# An antibody Fv at the surface of an OmpR/PhoB-type domain

The target, an OmpR/PhoB-type domain-containing protein from Actinomycetota: MANSPLGPAETAVLRVLVDRVGRVTGRPDLNRLAGLDGSERRCDAALVTLRRLLGPGSIKTIRRRGWMLSEQSVDSARFLLDSRR

The starting heavy and light variable domains: VH: DVQLQESGPSLVKPSQTLSLTCSVTGDSISSGIWSWIRKFPGNRLEYMGFVVPSGIAFYNPSLKSRISITRDTSKNQYYLDLNSVTTEDTATYYCANKRLQYWGQGTLVTVSA VL: DIVLTQSPATLSVTPGNSVSLSCRASQSIDDYLHWYQQKSHESPRLLIKYASTLLSGIPSRFSGSGSGTDFTLSINSVETEDFGMYFCQQSYDWPFTFGGGTKLEIK

Here is the predicted structure of the unmutated complex.
């Protein structure tokens, strides 16, 4: 099979961030909405991988609030979501 | 307004590496996703691969380990290298953005002894 | 890989008449199907994205329909500048793939 750009955890996290463009998503909401409850390491690892793929500044950390997809990265993020099964 | 232009040799010998350059104007390549597509004789199109903002590339499995897509953000260029070519690699090669809305003019590369 | 089968391979039409071009996917691809036109000596041009969304600057005589596995590109009242090749392309799963094309030619 082809080497997919995104694994399941990355796909789930990225979908949440894309669905919430313009809004900050806190860790409890991100874990719940991405279906990663009980594994903060999987969520954090997914965020690291997504930043590596989309580049620095693609996912902003909003101190004490959570994460938000930068506006410049929205179209690239949607493209990567389209490239998975 | 974004424009793309392919450049490179039009003739490559079998077993050599086919190397092409895409020059992009009107936008920076550093934050986008950029692609290579080829069209074989007989009108068959193939999406060869793309490179993401970090510089990591993803390839069509049909090309296995023969393909490499790289970029130089300081020159606003990205590149295709296709190793160990055969006559079956004869095609018109296009660079394009990720969703294939902006295309280069295409460059015919013939692989012949 | 997802195979896209376009039919017919060649479609002859008198200008002013309407035509429909078919693209069938080997599995459901929801609406992740895009249509391109390529005239002689030109690069492909995106006409329709996501099955039915017409790109800005494309004449309204072009339209797309379908979802799942069966998709149609329709051209009302074909004009002489419409002759050329038409390709469908799926973006549902990697690797992205193209159909074999339909040649639209004058009857």
């Amino acid at each position: 099979m082809a080497n997919s750009p995104l694994g399941p955890a990355e796909t789930a996290v990225l979908r949440v961030l894309v669905d919430r463009v313009g809004r900050v998503t806190g860790r409890p909401d991100l874990n719940r909405l991405a279906g990663l409850d009980g594994s903060e390491r999987r969520c954090d690892a997914a965020l690291v991988t997504l930043r590596r793929l989309l580049g620095p500044g693609s996912i902003k950390t909003i101190r004490r609030r959570g994460w938000m997809l930068s506006e410049q990265s929205v179209d690239s993020a949607r493209f990567l979501l389209d490239s998975r099964r | 307004d974004v424009q793309l232009q392919e450049s490179g040799p039009s003739l490559v010998k079998p077993s050599q590496t086919l190397s092409l350059t895409c020059s992009v104007t009107g936008d920076s390549i550093s934050s986008g996703i950029w692609s290579w597509i080829r069209k074989f004789p007989g009108n068959r199109l193939e999406y060869m691969g793309f490179v993401v903002p970090s510089g990591i590339a993803f390839y069509n499995p049909s090309l296995k380990s023969r393909i490499s897509i790289t970029r130089d953000t300081s020159k606003n260029q990205y590149y295709l290298d296709l190793n160990s070519v055969t006559t079956e690699d004869t095609a018109t090669y296009y660079c394009a953005n990720k969703r294939l809305q902006y295309w280069g003019q295409g460059t015919l590369v013939t692989v012949s002894a | 890989d997802i195979v896209l089968t376009q039919s017919p391979a060649t479609l002859s039409v008198t200008p002013g008449n309407s035509v429909s071009l078919s693209c069938r996917a080997s599995q459901s691809i929801d609406d992740y199907l895009h249509w391109y036109q390529q005239k002689s000596h030109e690069s492909p041009r995106l006409l329709i994205k996501y099955a039915s969304t017409l790109l800005s600057g494309i004449p309204s005589r072009f339209s797309g329909s379908g979802s799942g596995t069966d998709f149609t590109l329709s051209i009302n009242s074909v004009e002489t500048e419409d002759f050329g090749m038409y390709f469908c392309q799926q973006s549902y799963d990697w690797p992205f793939t193209f159909g074999g094309g339909t040649k639209l030619e004058i009857k």

The site combines hydrophobic L53, L54, F79 and L80 with acidic D75 and D82, mostly on helices, and loop residues P5 and R85. Binder residues are marked heavy or light and numbered sequentially along each chain; unmarked residues belong to the target. Every structure and outcome here is computed, not measured. Each variant is made from and compared with the reference, the best design so far.

## The heavy chain at F79 and L53

Problem: Heavy I33 rests against S76, F79 and L80, while heavy K98 touches S76 and F79 and forms a salt bridge with D75. Do heavy I33->L and heavy K98->E together weaken binding?

Solution: Yes, the prediction is that they do, and no reliable pose emerges. Glutamate may repel D75 and leucine may fit differently, but their effects cannot be separated.

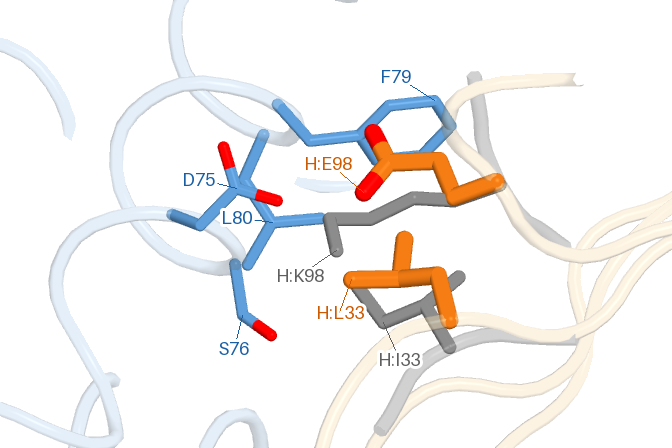
Heavy I33->L and K98->E overlaid on the reference pose near D75, S76, F79 and L80, with old side chains gray, new ones orange and target residues blue. Only one of the repeated predictions is pictured each time, with dashes for its possible hydrogen bonds; the text counts only contacts that most of the models share.

Problem: Heavy F50 lies against F79 and L80. Predict the consequence of heavy F50->K for target engagement.

Solution: Engagement is predicted to be far weaker, and the binder cannot be placed with confidence. Burying a charge among hydrophobic side chains is probably costly.

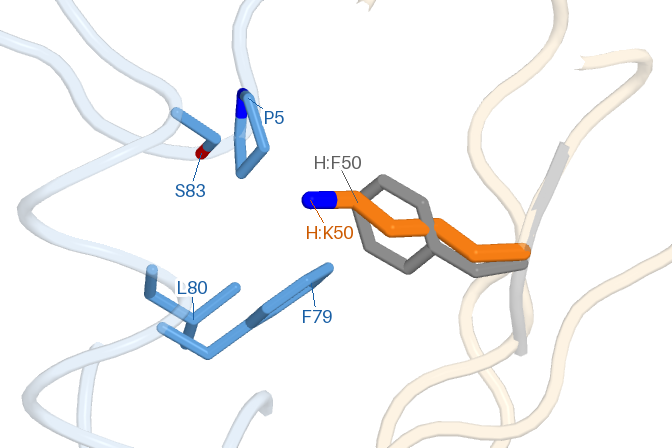
Heavy F50->K overlaid on the reference pose near P5, F79, L80 and S83.

Problem: Heavy S54 touches L53. How does heavy S54->G affect recognition of the target?

Solution: Predicted recognition improves, and this variant becomes the reference. The glycine forms a backbone-to-backbone hydrogen bond with L53, perhaps because it lets the loop adopt a shape that serine resists. Heavy I56 also reaches L53 and heavy S31 gains a backbone hydrogen bond to S76, although heavy R99 loses its bond to the D75 backbone.

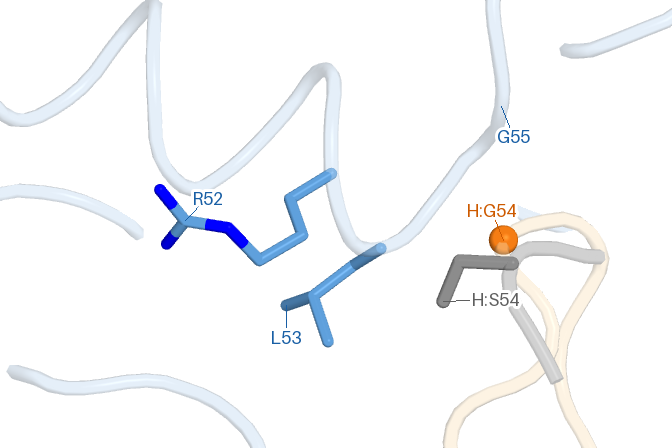
Heavy S54->G with R52, L53 and G55.

## The CDR3 loops

Problem: Heavy K98 pairs with D75, heavy R99 pairs with D75 and D82, and both touch F79. Do heavy K98->R and heavy R99->Y weaken binding?

Solution: Yes, modelled binding is weaker. The new arginine preserves the lysine's contacts, but the tyrosine only grazes the target. Its lost salt bridges are a plausible cause, though neither swap is tested alone.

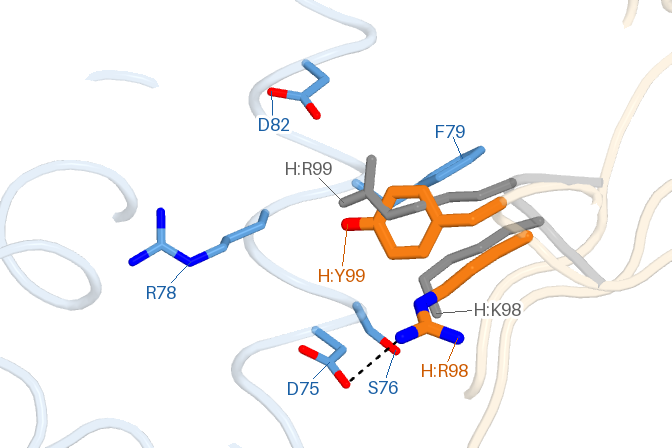
Heavy K98->R and R99->Y with D75, S76, R78, F79 and D82.

Problem: Light W94 touches N3. What does light W94->L do to engagement?

Solution: Much stronger engagement is predicted, giving us a new reference. Leucine keeps N3 and adds S83, while heavy I56 leaves L53 and light Y32 leaves D82. The smaller side chain may fit more easily, but the contacts hardly explain so large a gain.

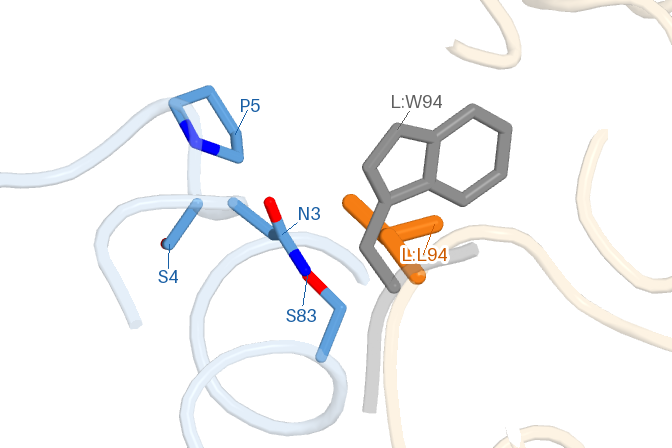
Light W94->L with N3, S4, P5 and S83.

## Heavy-chain loops along the helices

Problem: Heavy S31 touches Q72, and its backbone hydrogen-bonds to S76. How well does the binder recognise the target after heavy S31->T?

Solution: Predicted recognition is essentially the same, so the reference stays. Both contacts persist, suggesting room for the extra methyl group but little use for it.

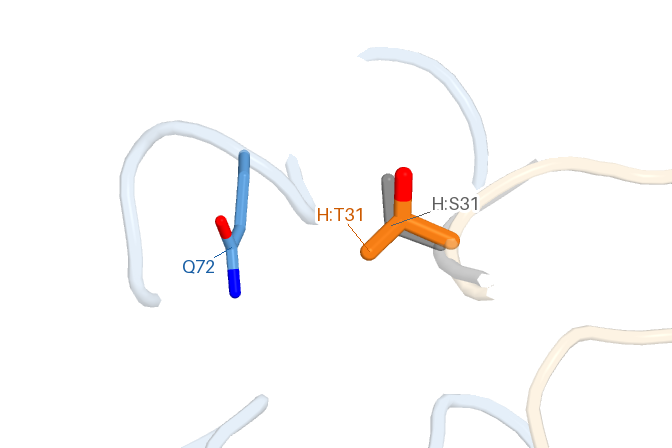
Heavy S31->T with Q72.

Problem: Heavy V52 sits against L53, and heavy K98 still touches F79 and pairs with D75. Do heavy V52->T and heavy K98->G weaken binding?

Solution: No, they strengthen predicted binding, and both enter the reference. Threonine, shaped much like valine, keeps the L53 contact and adds a hydrogen bond to its backbone. Glycine gives up the salt bridge and only brushes F79. Heavy P53 gains S76, heavy I56 and light Y32 regain their partners, and heavy I33 loses L80. Either swap could drive the gain, but the lysine's salt bridge appears dispensable here.

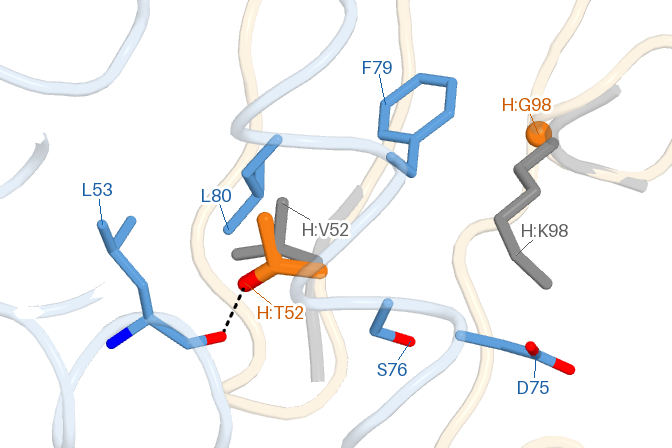
Heavy V52->T and K98->G with L53, D75, S76, F79 and L80.

Problem: In this reference, heavy S31 also hydrogen-bonds to the Q72 backbone. Predict the consequence of heavy S31->T now.

Solution: We expect no real change in engagement. Threonine keeps the Q72 contact and the S76 bond. The Q72 hydrogen bond disappears, as does one between light Y32 and R85, so neither seems decisive.

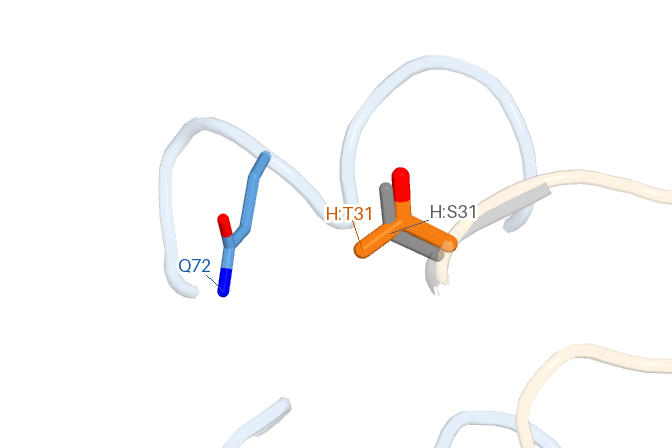
Heavy S31->T beside Q72.

Problem: Heavy G32 just grazes S76, and heavy P53 nestles against L54 and S76. What happens to recognition with heavy G32->L and heavy P53->I?

Solution: Predicted recognition suffers badly, with no trustworthy pose. Glycine and proline both have unusual backbone preferences, so either swap might reshape a loop, and added bulk might crowd the helices.

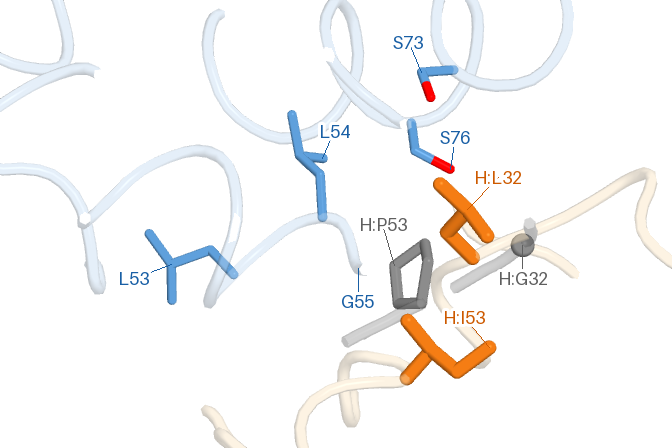
Heavy G32->L and P53->I with L53, L54, G55, S73 and S76.

## From P5 to the target's C-terminal end

Problem: Heavy F58 touches P5 and L53. Heavy R99 touches F79, hydrogen-bonds to the D75 backbone and pairs with D82. Do heavy F58->W and heavy R99->N weaken binding?

Solution: Yes, by a large predicted margin. Tryptophan keeps P5 but trades L53 for N3, hydrogen-bonding to its backbone. Asparagine, short and neutral, makes no lasting contact. Both variants that remove this arginine fare worse, which suggests it matters, though each carries a second swap.

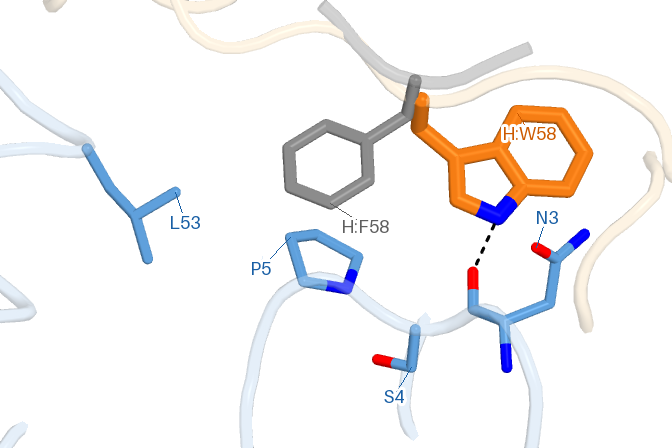
Heavy F58->W with N3, S4, P5 and L53.

Problem: Heavy S31 holds Q72 and S76, while light Y32 touches D82 and R85 and hydrogen-bonds to the latter. What follows for engagement from heavy S31->T with light Y32->F?

Solution: Modelled engagement is about unchanged. Threonine again loses only the Q72 hydrogen bond. Phenylalanine still lies against R85, without that hydrogen bond or the D82 contact, so the tyrosine hydroxyl seems to add little.

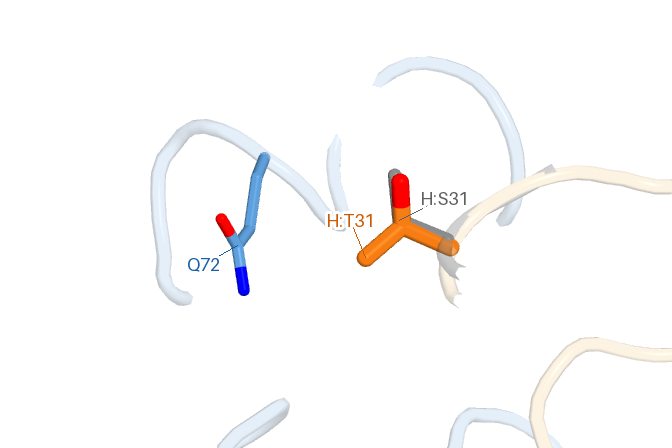
Heavy S31->T with Q72.

Problem: Light Y92 touches R85, and light F96 touches F79 and S83. How do light Y92->F and light F96->H affect recognition?

Solution: Recognition looks essentially the same in the prediction. Phenylalanine keeps R85, and histidine keeps F79 while losing S83. A flat ring may be enough at each position.

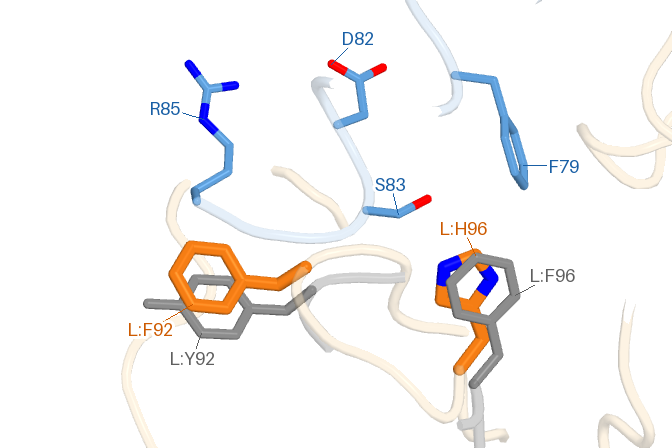
Light Y92->F and F96->H with F79, D82, S83 and R85.

## The CDR2 loops and their surroundings

Problem: Heavy I56 leans on R52 and L53. Does heavy I56->G weaken binding?

Solution: Yes, weaker binding is predicted. Glycine makes no steady contact, heavy F58 loses P5 and L53, and light Y50 loses a hydrogen bond to D82. The isoleucine probably both covers L53 and supports the neighbouring ring.

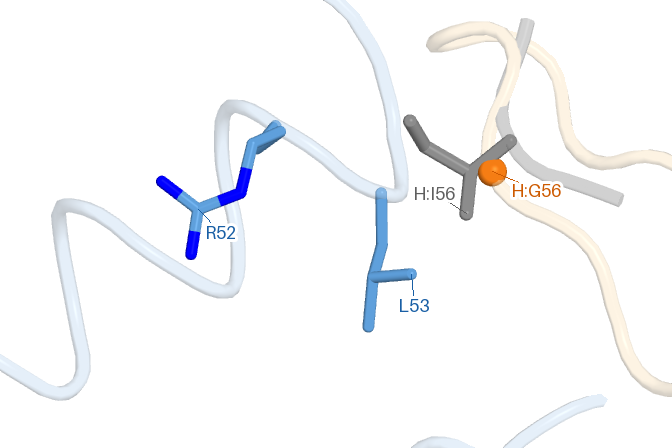
Heavy I56->G with R52 and L53.

Problem: Light L55 has no persistent contact with the target. Predict the consequence of light L55->E.

Solution: We expect much the same engagement. Glutamate also makes no lasting contact, so its charge is probably too distant to matter.

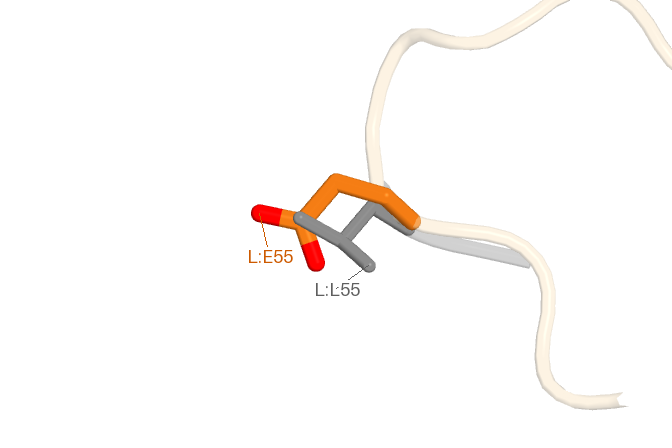
Light L55->E, with no target residue near enough to draw.

Problem: Heavy T52 touches L53 and hydrogen-bonds to its backbone, while light Y92 rests on R85. How does recognition respond to heavy T52->W and light Y92->W?

Solution: Predicted recognition suffers greatly, and no dependable pose is found. Tryptophan may be too large for a spot that suits valine and threonine, although the light-chain swap could contribute.

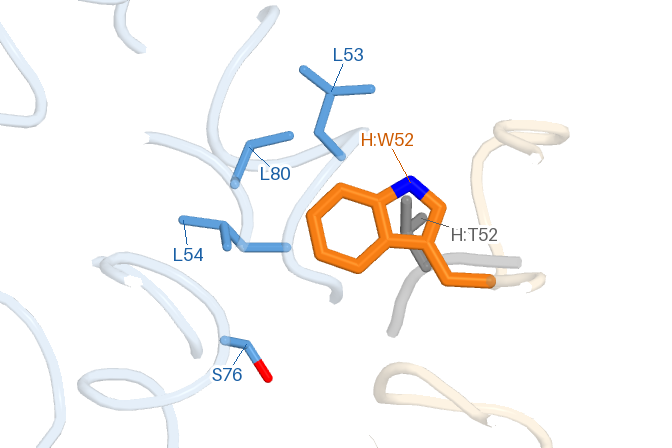
Heavy T52->W with L53, L54, S76 and L80.

Problem: Heavy I33 now touches S76 and F79. Does heavy I33->Y weaken binding?

Solution: Yes, modelled binding is far weaker. Tyrosine adds an L80 contact and a hydrogen bond to the S76 backbone, but heavy F50 loses F79, heavy P53 loses S76 and heavy S31 loses its Q72 hydrogen bond. The ring seems to make its contacts by displacing its neighbours.

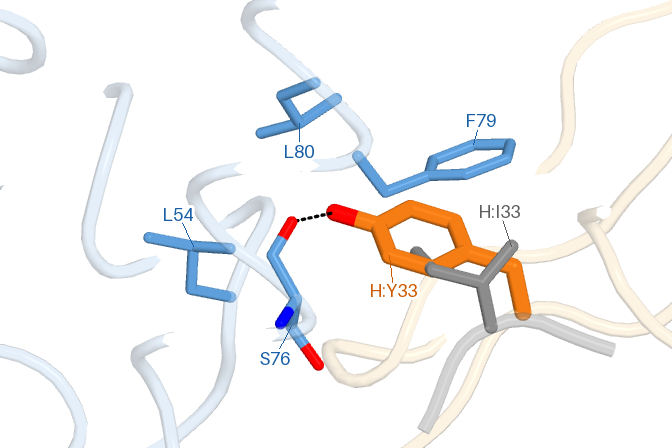
Heavy I33->Y with L54, S76, F79 and L80.

## The whole interface

The best design carries heavy V52->T, heavy S54->G, heavy K98->G and light W94->L. Its interface is modelled with confidence, and it is predicted to bind far better than the start.

Its sequences are: VH: DVQLQESGPSLVKPSQTLSLTCSVTGDSISSGIWSWIRKFPGNRLEYMGFVTPGGIAFYNPSLKSRISITRDTSKNQYYLDLNSVTTEDTATYYCANGRLQYWGQGTLVTVSA VL: DIVLTQSPATLSVTPGNSVSLSCRASQSIDDYLHWYQQKSHESPRLLIKYASTLLSGIPSRFSGSGSGTDFTLSINSVETEDFGMYFCQQSYDLPFTFGGGTKLEIK

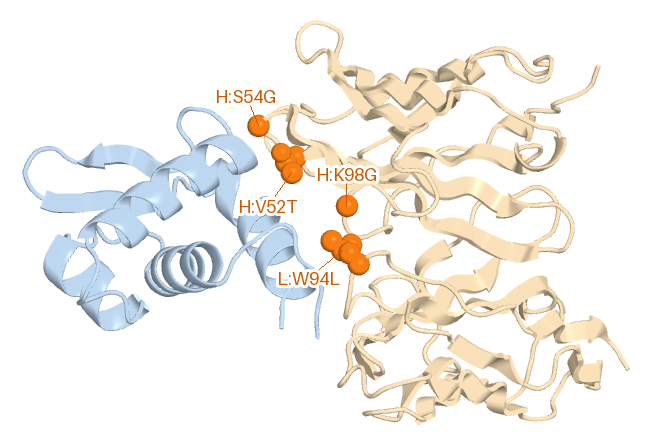
The final complex, with the target pale blue, the binder pale orange and side chains that differ from the start as orange spheres.

What does this target want? The predictions favor close hydrophobic packing around F79 and L80, with an aromatic at heavy 50 and a compact isoleucine at heavy 33. At L53 they favor backbone hydrogen bonds from heavy T52 and heavy G54, with heavy I56 and heavy F58 covering the side chain. Light 94 does better with leucine than tryptophan.

With less certainty, since the swaps come in pairs, they favor keeping heavy G32, heavy P53 and the long, positive heavy R99 facing D82, while heavy 98 can be glycine. Heavy 31 and light 32, 92 and 96 tolerate similar side chains, and light 55 accepts a charge.

The predictions argue against lysine at heavy 50, a bulky ring at heavy 33 and removing the side chain at heavy 56. More tentatively, they warn against tryptophan at heavy 52 and an acidic residue facing D75.